# Reading a minibinder interface on a Streptomyces protein

The target is a secreted protein from Streptomyces, and the sequence used here may represent just one of its domains. The binding site is a patchwork of strands, loops and a little helix, mixing greasy side chains with polar and charged ones.

Target sequence: MHARTTICAVVLLLAATACAGPGHTDEPDARPKQATAKPVPAAGALKIGVGHHWSDTDTDGSHISGTTTVMGYTQPAKGATLSDDVTDVPHPVWATLDVRLCADATSTTVMASQTPWSLGFPDGTRGRAPLFSGSGVPKPEYPTGSAAVRPGSCLRGKITFAVERGTRPDQVIYDVESRDPVGWAVPAA

The starting binder is a 65-residue miniprotein with three helices: GKMTFSEFYDALEEIFRNSENEDEAERLIEEEAEEFLRDKGIEITKEEFEKLIKELMYMFSYRLF

Predicted complex (target, then binder):
């Protein structure tokens, strides 16, 4: 059976999933890179709507800072028409994550992306957004590649995830390279 | 065997890290992506493919928030 998938190509990329080596010890129980990511303890998870403020020094030495907020989580997604062919998730149900990033007035430009975002599940696994999402995602779409957020400005948009039918994440995870991950609790259905 | 999307992403990042320069990395990433799309039966336009490659190269080069 051939499903013709016409994707208006929008790339969804996860930077946090690339692990260069085995775990942090030489123990025989090396974790699978894709099945286990750095856990966020449930007790430390933020409530949806609560902003997470961060500051950092970019590669060129410039100051960057901002507030990142999960504004909402919806499962099933309203208006999602993506093909099942764009995900490894069996029998997918589409979900949307609504996020906002505001760059501080004292920051330099921040490059925002879907890349640091994933869903965390009770079994300890994570799911990333599909690499290809196209025109079938609810709008406005959060940047799949990157978008500049200028000092004092905000960017808000939706990220669409595949979730296996009958399952539900318990957290939304924001995992920026070289930082500790931050989680927001997903309310029970 | 057939790659998952997750394995595909990891393979591209490995290419980026191990290539001698950005032009070589881009060329190899283009080849890998073309093969992956063919194996998955995913059709996109040339313009969409070029955008995909540019975004991948940018993402591997910079920290994103």
């Amino acid at each position: 059976m051939h499903a013709r998938t016409t994707i208006c190509a929008v790339v969804l990329l996860l930077a946090a999933t690339a692990c260069a080596g085995p775990g942090h010890t030489d123990e025989p129980d090396a974790r699978p890179k894709q099945a286990t990511a750095k856990p966020v303890p449930a007790a430390g998870a933020l409530k949806i709507g609560v902003g997470h403020h961060w500051s950092d020094t970019d590669t060129d030495g410039s100051h960057i800072s901002g507030t990142t907020t999960v504004m909402g989580y919806t499962q099933p997604a309203k208006g999602a028409t993506l093909s099942d062919d764009v995900t490894d998730v069996p029998h997918p149900v589409w979900a949307t994550l609504d996020v906002r990033l505001c760059a501080d007035a004292t920051s330099t430009t921040v490059m925002a992306s879907q890349t640091p975002w994933s869903l965390g599940f009770p079994d300890g696994t994570r799911g990333r957004a599909p690499l290809f999402s196209g025109s079938g995602v609810p709008k406005p779409e959060y940047p799949t590649g990157s978008a500049a957020v200028r000092p004092g400005s905000c960017l808000r948009g939706k990220i669409t995830f595949a979730v296996e039918r009958g399952t539900r994440p318990d957290q939304v995870i924001y995992d920026v390279e070289s930082r500790d991950p931050v989680g927001w609790a997903v309310p029970a259905a | 065997g057939k790659m998952t999307f997750s394995e595909f992403y990891d393979a591209l990042e490995e290419i980026f890290r191990n290539s001698e320069n950005e032009d070589e990395a881009e060329r190899l990433i283009e080849e890998e992506a073309e093969e992956f799309l063919r194996d998955k039966g995913i059709e996109i336009t040339k313009e969409e493919f070029e955008k995909l490659i540019k975004e991948l190269m940018y993402m591997f080069s910079y920290r994103l928030f």

All structures and effects on binding described here are computed estimates, and none has been tested experimentally. Each mutant is built on the running best, initially the starting binder, and compared with it. Substitutions always refer to binder residues.

## 1. What does I44W do in a binder loop?

I44W leaves predicted affinity about the same. Neither the isoleucine nor the much larger tryptophan makes a lasting contact with the target. The binder moves a little, but the extra bulk finds no partner, and the substitution is not kept.

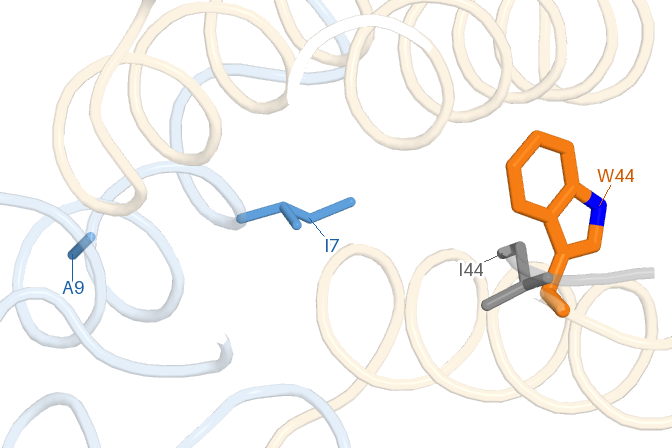
I44W near target I7 and A9, with the old side chain in gray, the new one in orange and target residues in blue. In every panel, a dashed line is a polar contact in that particular model; only those that persist from model to model count as bonds in the text.

## 2. How does F5Y fare in the first helix?

F5Y performs on a par with the starting binder in silico. The binder's F5 lies against target D85 through D88 and F132, and its backbone hydrogen-bonds to D88. Tyrosine keeps most of this, reaches target L131 and hydrogen-bonds to the backbone of D85.

Elsewhere, binder R63 meets target T59, while binder S6 loses its backbone bond to target D88. These changes may cancel out, and F5 stays.

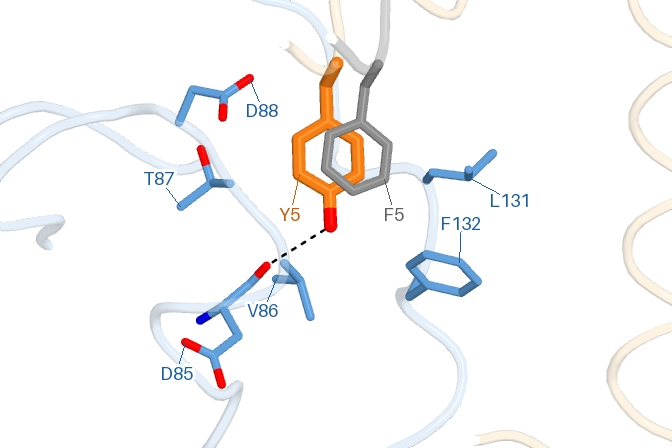
F5Y with target D85, V86, T87, D88, L131 and F132.

## 3. What happens with L56I in the third helix?

Predicted affinity is essentially unchanged by L56I. One hydrophobic side chain replaces its isomer, and neither holds a consistent contact with the target. The starting binder remains the running best.

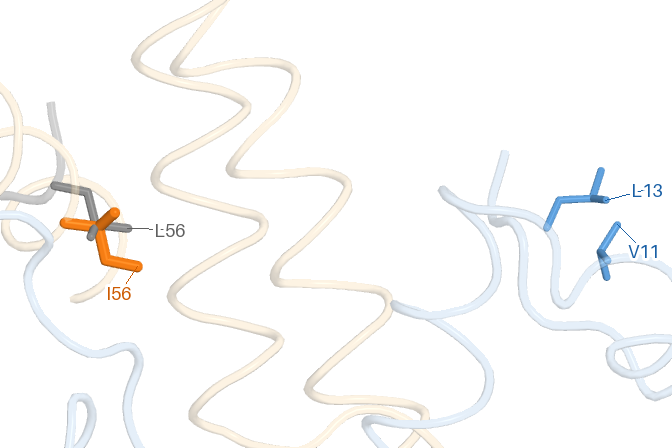
L56I near target V11 and L13.

## 4. What is the effect of F8T?

F8T underperforms in silico. In the first helix, the binder's F8 rests on target L131, a natural pairing of nonpolar side chains. The small, polar threonine gives up that contact, and the binder docks differently, with T8 only grazing target L13. The ring probably helps position the helix, and it is retained.

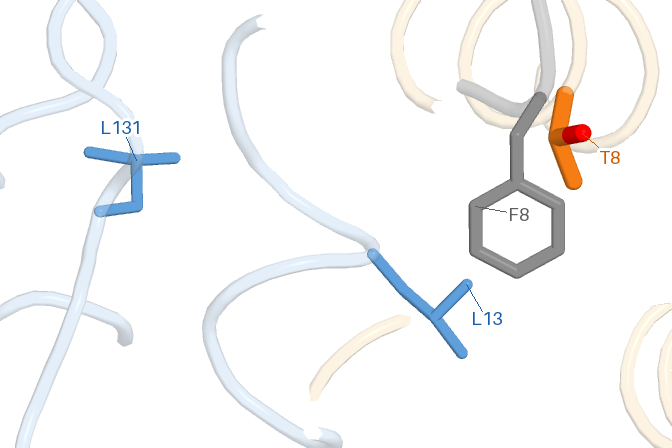
F8T with target L13 and L131.

## 5. How does L52A change the picture?

Predicted affinity increases with L52A, which becomes the running best. Both leucine and alanine contact target F132 from the third helix, but the binder settles differently around that ring. Binder F8 and F36 now reach it, and binder I42 meets target D85. In exchange, binder F5 leaves F132 and binder S6 loses its backbone bond to target D88.

Removing leucine's particular shape may let neighboring side chains fit around F132 more comfortably.

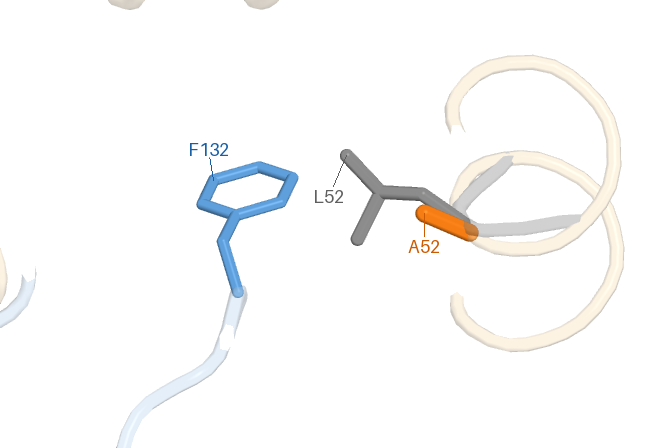
L52A beside target F132, with the old binder overlaid on the new pose.

## 6. What comes of L37E+F65Y?

Predicted affinity is far lower for L37E+F65Y, and no reliable bound arrangement emerges. In the second helix, the binder's L37 had touched target F132. The binder's terminal F65 had nestled among target W54, D56, I64, V110 and V176, with backbone hydrogen bonds to M111 and Y174.

The pair brings a charge and a hydroxyl to largely nonpolar surroundings. Either could be responsible, and neither is carried forward.

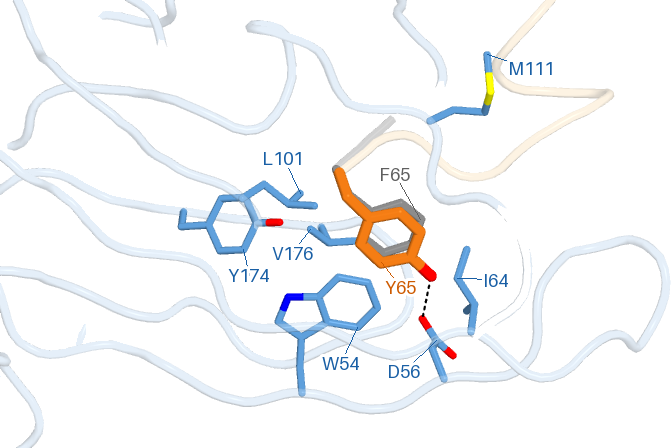
F65Y with target W54, D56, I64, L101, M111, Y174 and V176.

## 7. How does M59E behave next to a target threonine?

M59E outperforms the running best in silico and takes its place. Methionine in the third helix simply leans on target T115. Glutamate keeps that contact and adds a hydrogen bond, which plausibly makes better use of a polar neighbor.

The small accompanying movement also gives binder R63 a hydrogen bond to target S178, although binder I42 eases away from target D85. The running best now carries L52A+M59E.

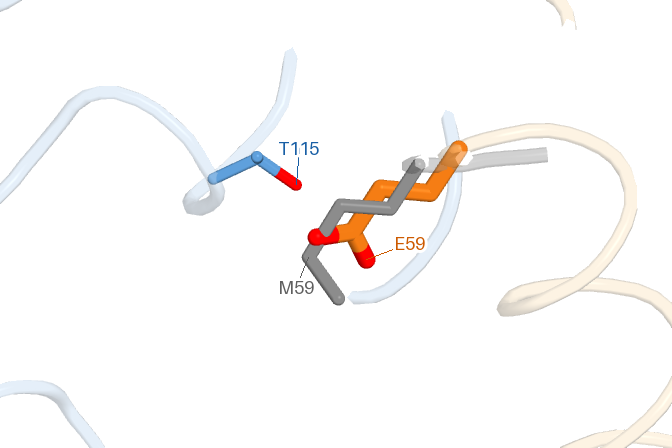
M59E beside target T115.

## 8. What does Y58W+F65R do to the binder's far end?

Predicted affinity decreases sharply with Y58W+F65R, and the binder adopts another orientation. The third helix's Y58 had rested on target S146, whereas tryptophan only brushes target S113 and S146. Arginine at position 65 loses the phenylalanine's contacts and merely skims target T59.

A charged side chain seems ill suited to the hydrophobic pocket that held F65, though the two effects cannot be separated. Both substitutions are dropped.

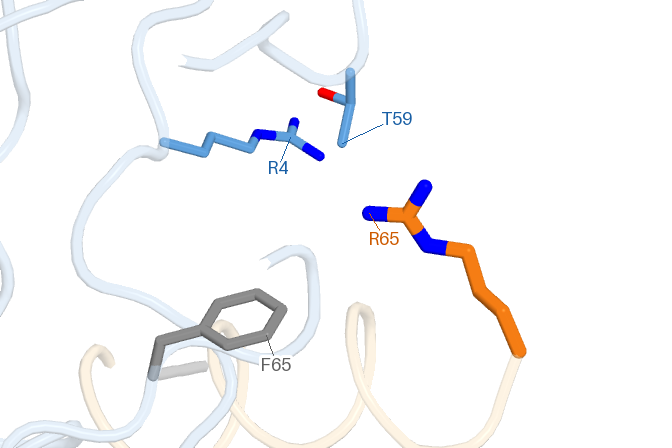
F65R with target R4 and T59, with the old binder overlaid on the new pose.

## 9. What about F65Q on its own?

F65Q underperforms by a wide margin in silico. Glutamine preserves the backbone bonds to target M111 and Y174, still touches W54, I64 and V110, and even hydrogen-bonds to target R179. However, it no longer reaches target D56 or V176, and binder R63 loses its salt bridge to D56 and its bond to the backbone of target E177.

New contacts from binder Y58 to target M111 and from R63 to target S178 do not compensate. The pocket appears to favor a large nonpolar ring, so F65 stays.

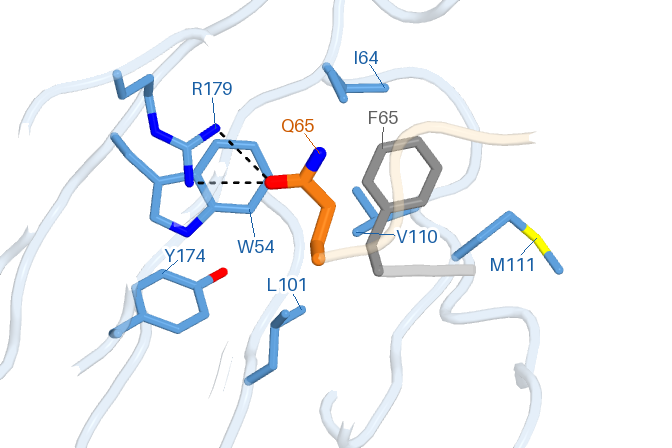
F65Q with target W54, I64, V110, M111, Y174 and R179.

## 10. How does A52I compare?

With A52I, predicted affinity holds roughly steady. Isoleucine touches target F132 just as alanine does, so the earlier gain at this position is unlikely to be a matter of small size alone. Side-chain shape may matter, but the contacts do not explain why leucine and isoleucine fare differently. Alanine is kept.

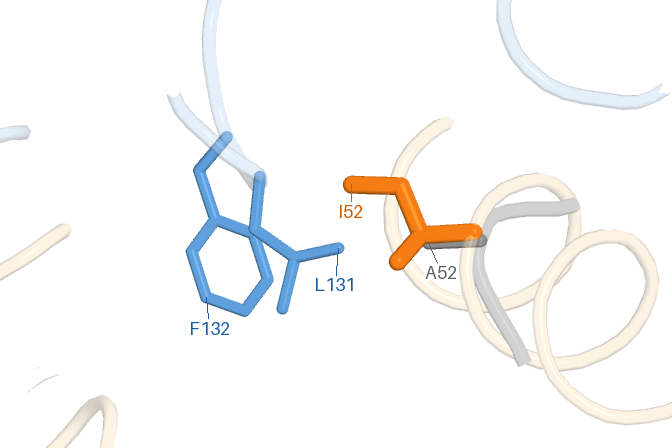
A52I with target L131 and F132.

## 11. What follows from Y62S+R63H in the tail?

Predicted affinity is lower with Y62S+R63H. Binder Y62 had leaned on target T59, a contact the short serine cannot maintain. Binder R63 had formed a salt bridge with target D56 and hydrogen bonds with T57, T59, E177 and S178. Histidine, shorter and mostly uncharged, touches T59 and keeps only the bond to S178.

Binder K51 gains a hydrogen bond to target T144, yet the pair is set aside. Losing the arginine's network is a plausible cause, but the tyrosine may count too.

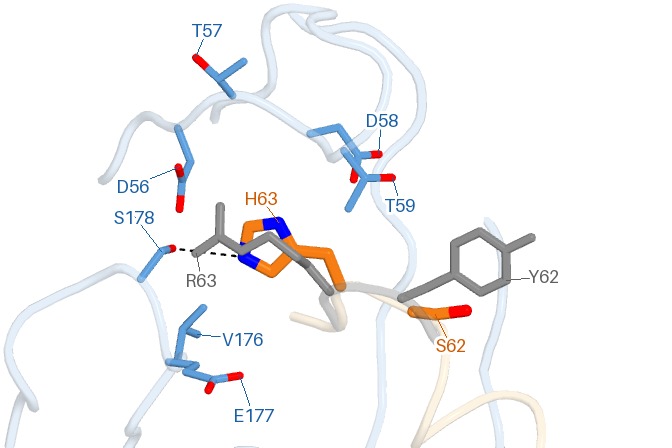
R63H and Y62S with target D56, T57, D58, T59, E177 and S178.

## 12. Where does E55L+F65M lead?

E55L+F65M sends predicted affinity down steeply, leaving the binder without a dependable placement. In the third helix, binder E55 had hydrogen-bonded to target T144 and lain against G145. Leucine's side chain cannot make that bond. Methionine keeps position 65 hydrophobic but lacks a flat, rigid ring. The loss cannot be assigned to either substitution, and both are discarded.

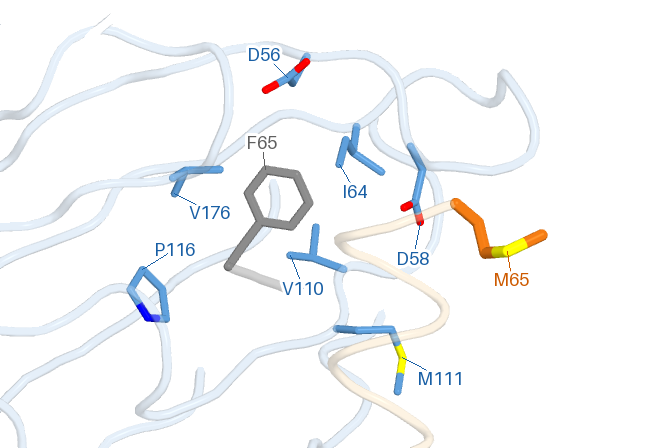
F65M with target D56, I64, V110, M111 and V176, with the mutant overlaid on the earlier design's pose.

## 13. What does L37Q do in the second helix?

Predicted affinity is much lower with L37Q. The binder's leucine contacts target F132, whereas glutamine finds no stable partner and the binder docks another way. A polar amide is probably a poor companion for that aromatic ring, and it may also disturb packing between the binder's own helices. This fits the earlier result involving L37E, and leucine remains.

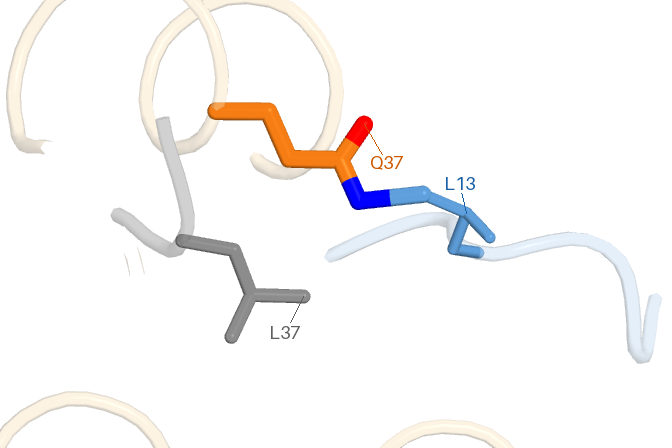
L37Q near target L13, with the old binder overlaid on the new pose.

## 14. And how does L37Q+L64A fare?

L37Q+L64A heavily underperforms in silico, with no trustworthy bound structure. Besides altering the partner of target F132, it trims binder L64, a tail residue that sits against target M111 and S113. Since L37Q alone already causes a large drop, this mutant says little about L64A. Neither substitution is kept.

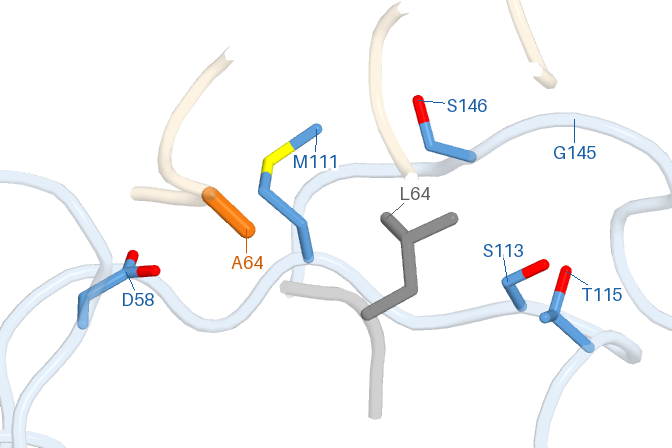
L64A with target M111, S113, T115 and S146, with the mutant overlaid on the earlier design's pose.

## 15. What is the result of F65T?

F65T brings a large decrease in predicted affinity, and the binder has no convincing position on the target. Threonine is short and polar, so it likely cannot span the pocket lined by target W54, I64, V110 and V176. As with glutamine, a single substitution here is enough to undermine the modeled interface, and F65 is retained.

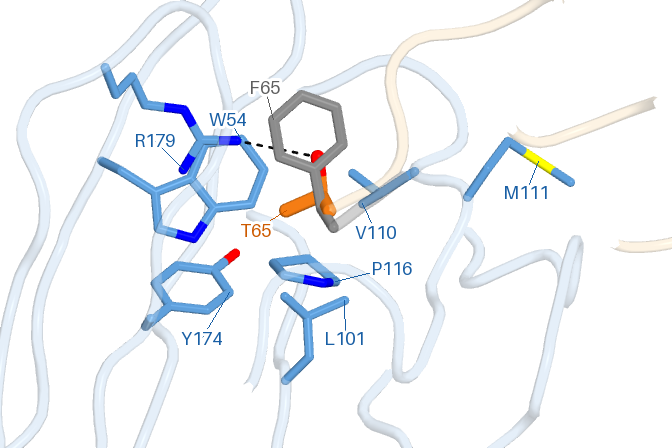
F65T with target W54, L101, V110, M111, P116, Y174 and R179.

## 16. What does E20K+I42V do in two binder loops?

Predicted affinity is higher with E20K+I42V, making this mutant the running best. Position 20 reverses its charge but has no regular target contact in either form. At position 42, isoleucine only grazes target D85, while the smaller valine sits against it.

Binder K51 also gains a hydrogen bond to target T144, and binder R63 comes to rest on target T59. A closer fit or the more positive overall charge could help, so neither substitution gets sole credit. Both join L52A+M59E.

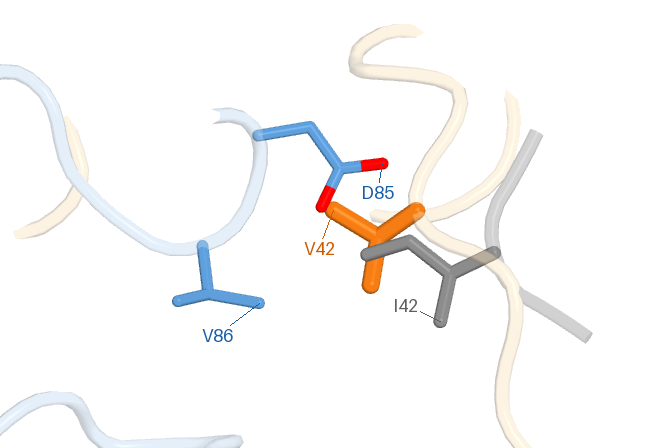
I42V with target D85 and V86.

## 17. How does F65Q behave in this new background?

With F65Q, predicted affinity again decreases greatly. Glutamine keeps the backbone bonds and hydrogen-bonds to target R179, but loses touch with target D56 and V176.

Binder Y58, R63 and L64 pick up contacts with target M111, S178 and S146, respectively. Meanwhile, binder K51 loses its bond to target T144, binder E59 its salt bridge to target R128, and binder R63 its packing against target T59. The phenylalanine seems to help seat the whole third helix, and it stays.

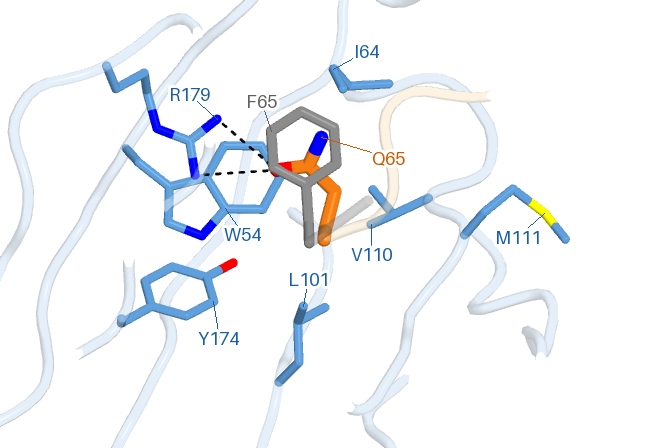
F65Q with target W54, I64, L101, V110, M111, Y174 and R179.

## 18. What happens with F5N?

F5N falls far short of the running best in silico, and its bound position cannot be modeled with confidence. The binder's F5 had covered target V86, T87 and D88, with a backbone bond to D88. Asparagine could in principle make that bond, but offers much less surface. Since tyrosine is tolerated here, a broad aromatic side chain looks important, and F5 is kept.

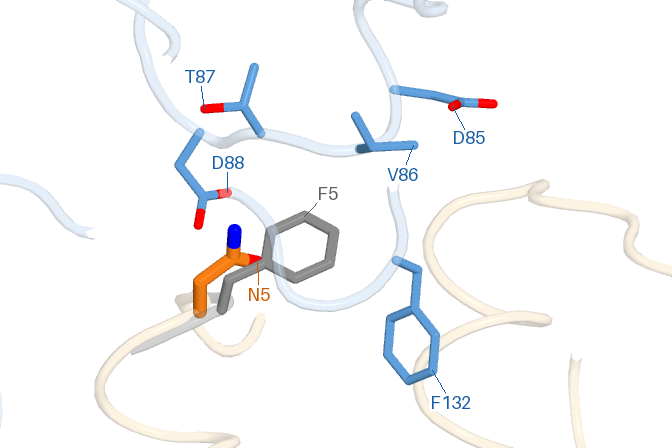
F5N with target D85, V86, T87, D88 and F132, with the mutant overlaid on the earlier design's pose.

## The overall best, and what this target wants

The overall best carries E20K+I42V+L52A+M59E. Its predicted affinity is far higher than the starting binder's, and its interface is modeled with confidence.

Final sequence: GKMTFSEFYDALEEIFRNSKNEDEAERLIEEEAEEFLRDKGVEITKEEFEKAIKELMYEFSYRLF

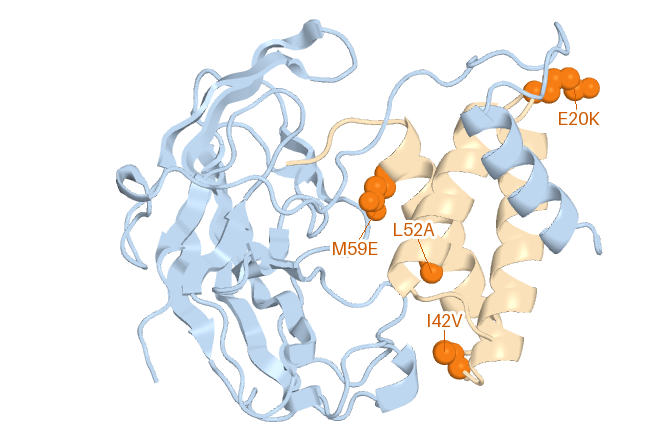
The final complex, with the target in pale blue, the binder in pale orange and side chains that differ from the start as orange spheres.

The predictions favor hydrophobic anchors in separate parts of the site. Binder position 65 wants phenylalanine in the pocket formed by target W54, I64, V110 and V176. Position 5 wants an aromatic ring, phenylalanine or tyrosine, over target V86 to D88. Around target L131 and F132, the favored binder residues are F8, L37 and alanine or isoleucine at position 52.

Between these anchors, the models favor polar side chains with matching partners. Glutamate at binder position 59 hydrogen-bonds to target T115 and pairs with R128. The binder's Y62 and R63 suit the surface around target D56 and T59, while K20 and V42 are favored as a pair. Binder E55 and K51 bond to target T144, and binder K40 pairs with target D88, though their individual worth is untested.

Above all, the predictions argue against small or polar replacements for binder F5, F8, L37 and F65. A new hydrogen bond does not appear to repay the loss of a well-fitted ring.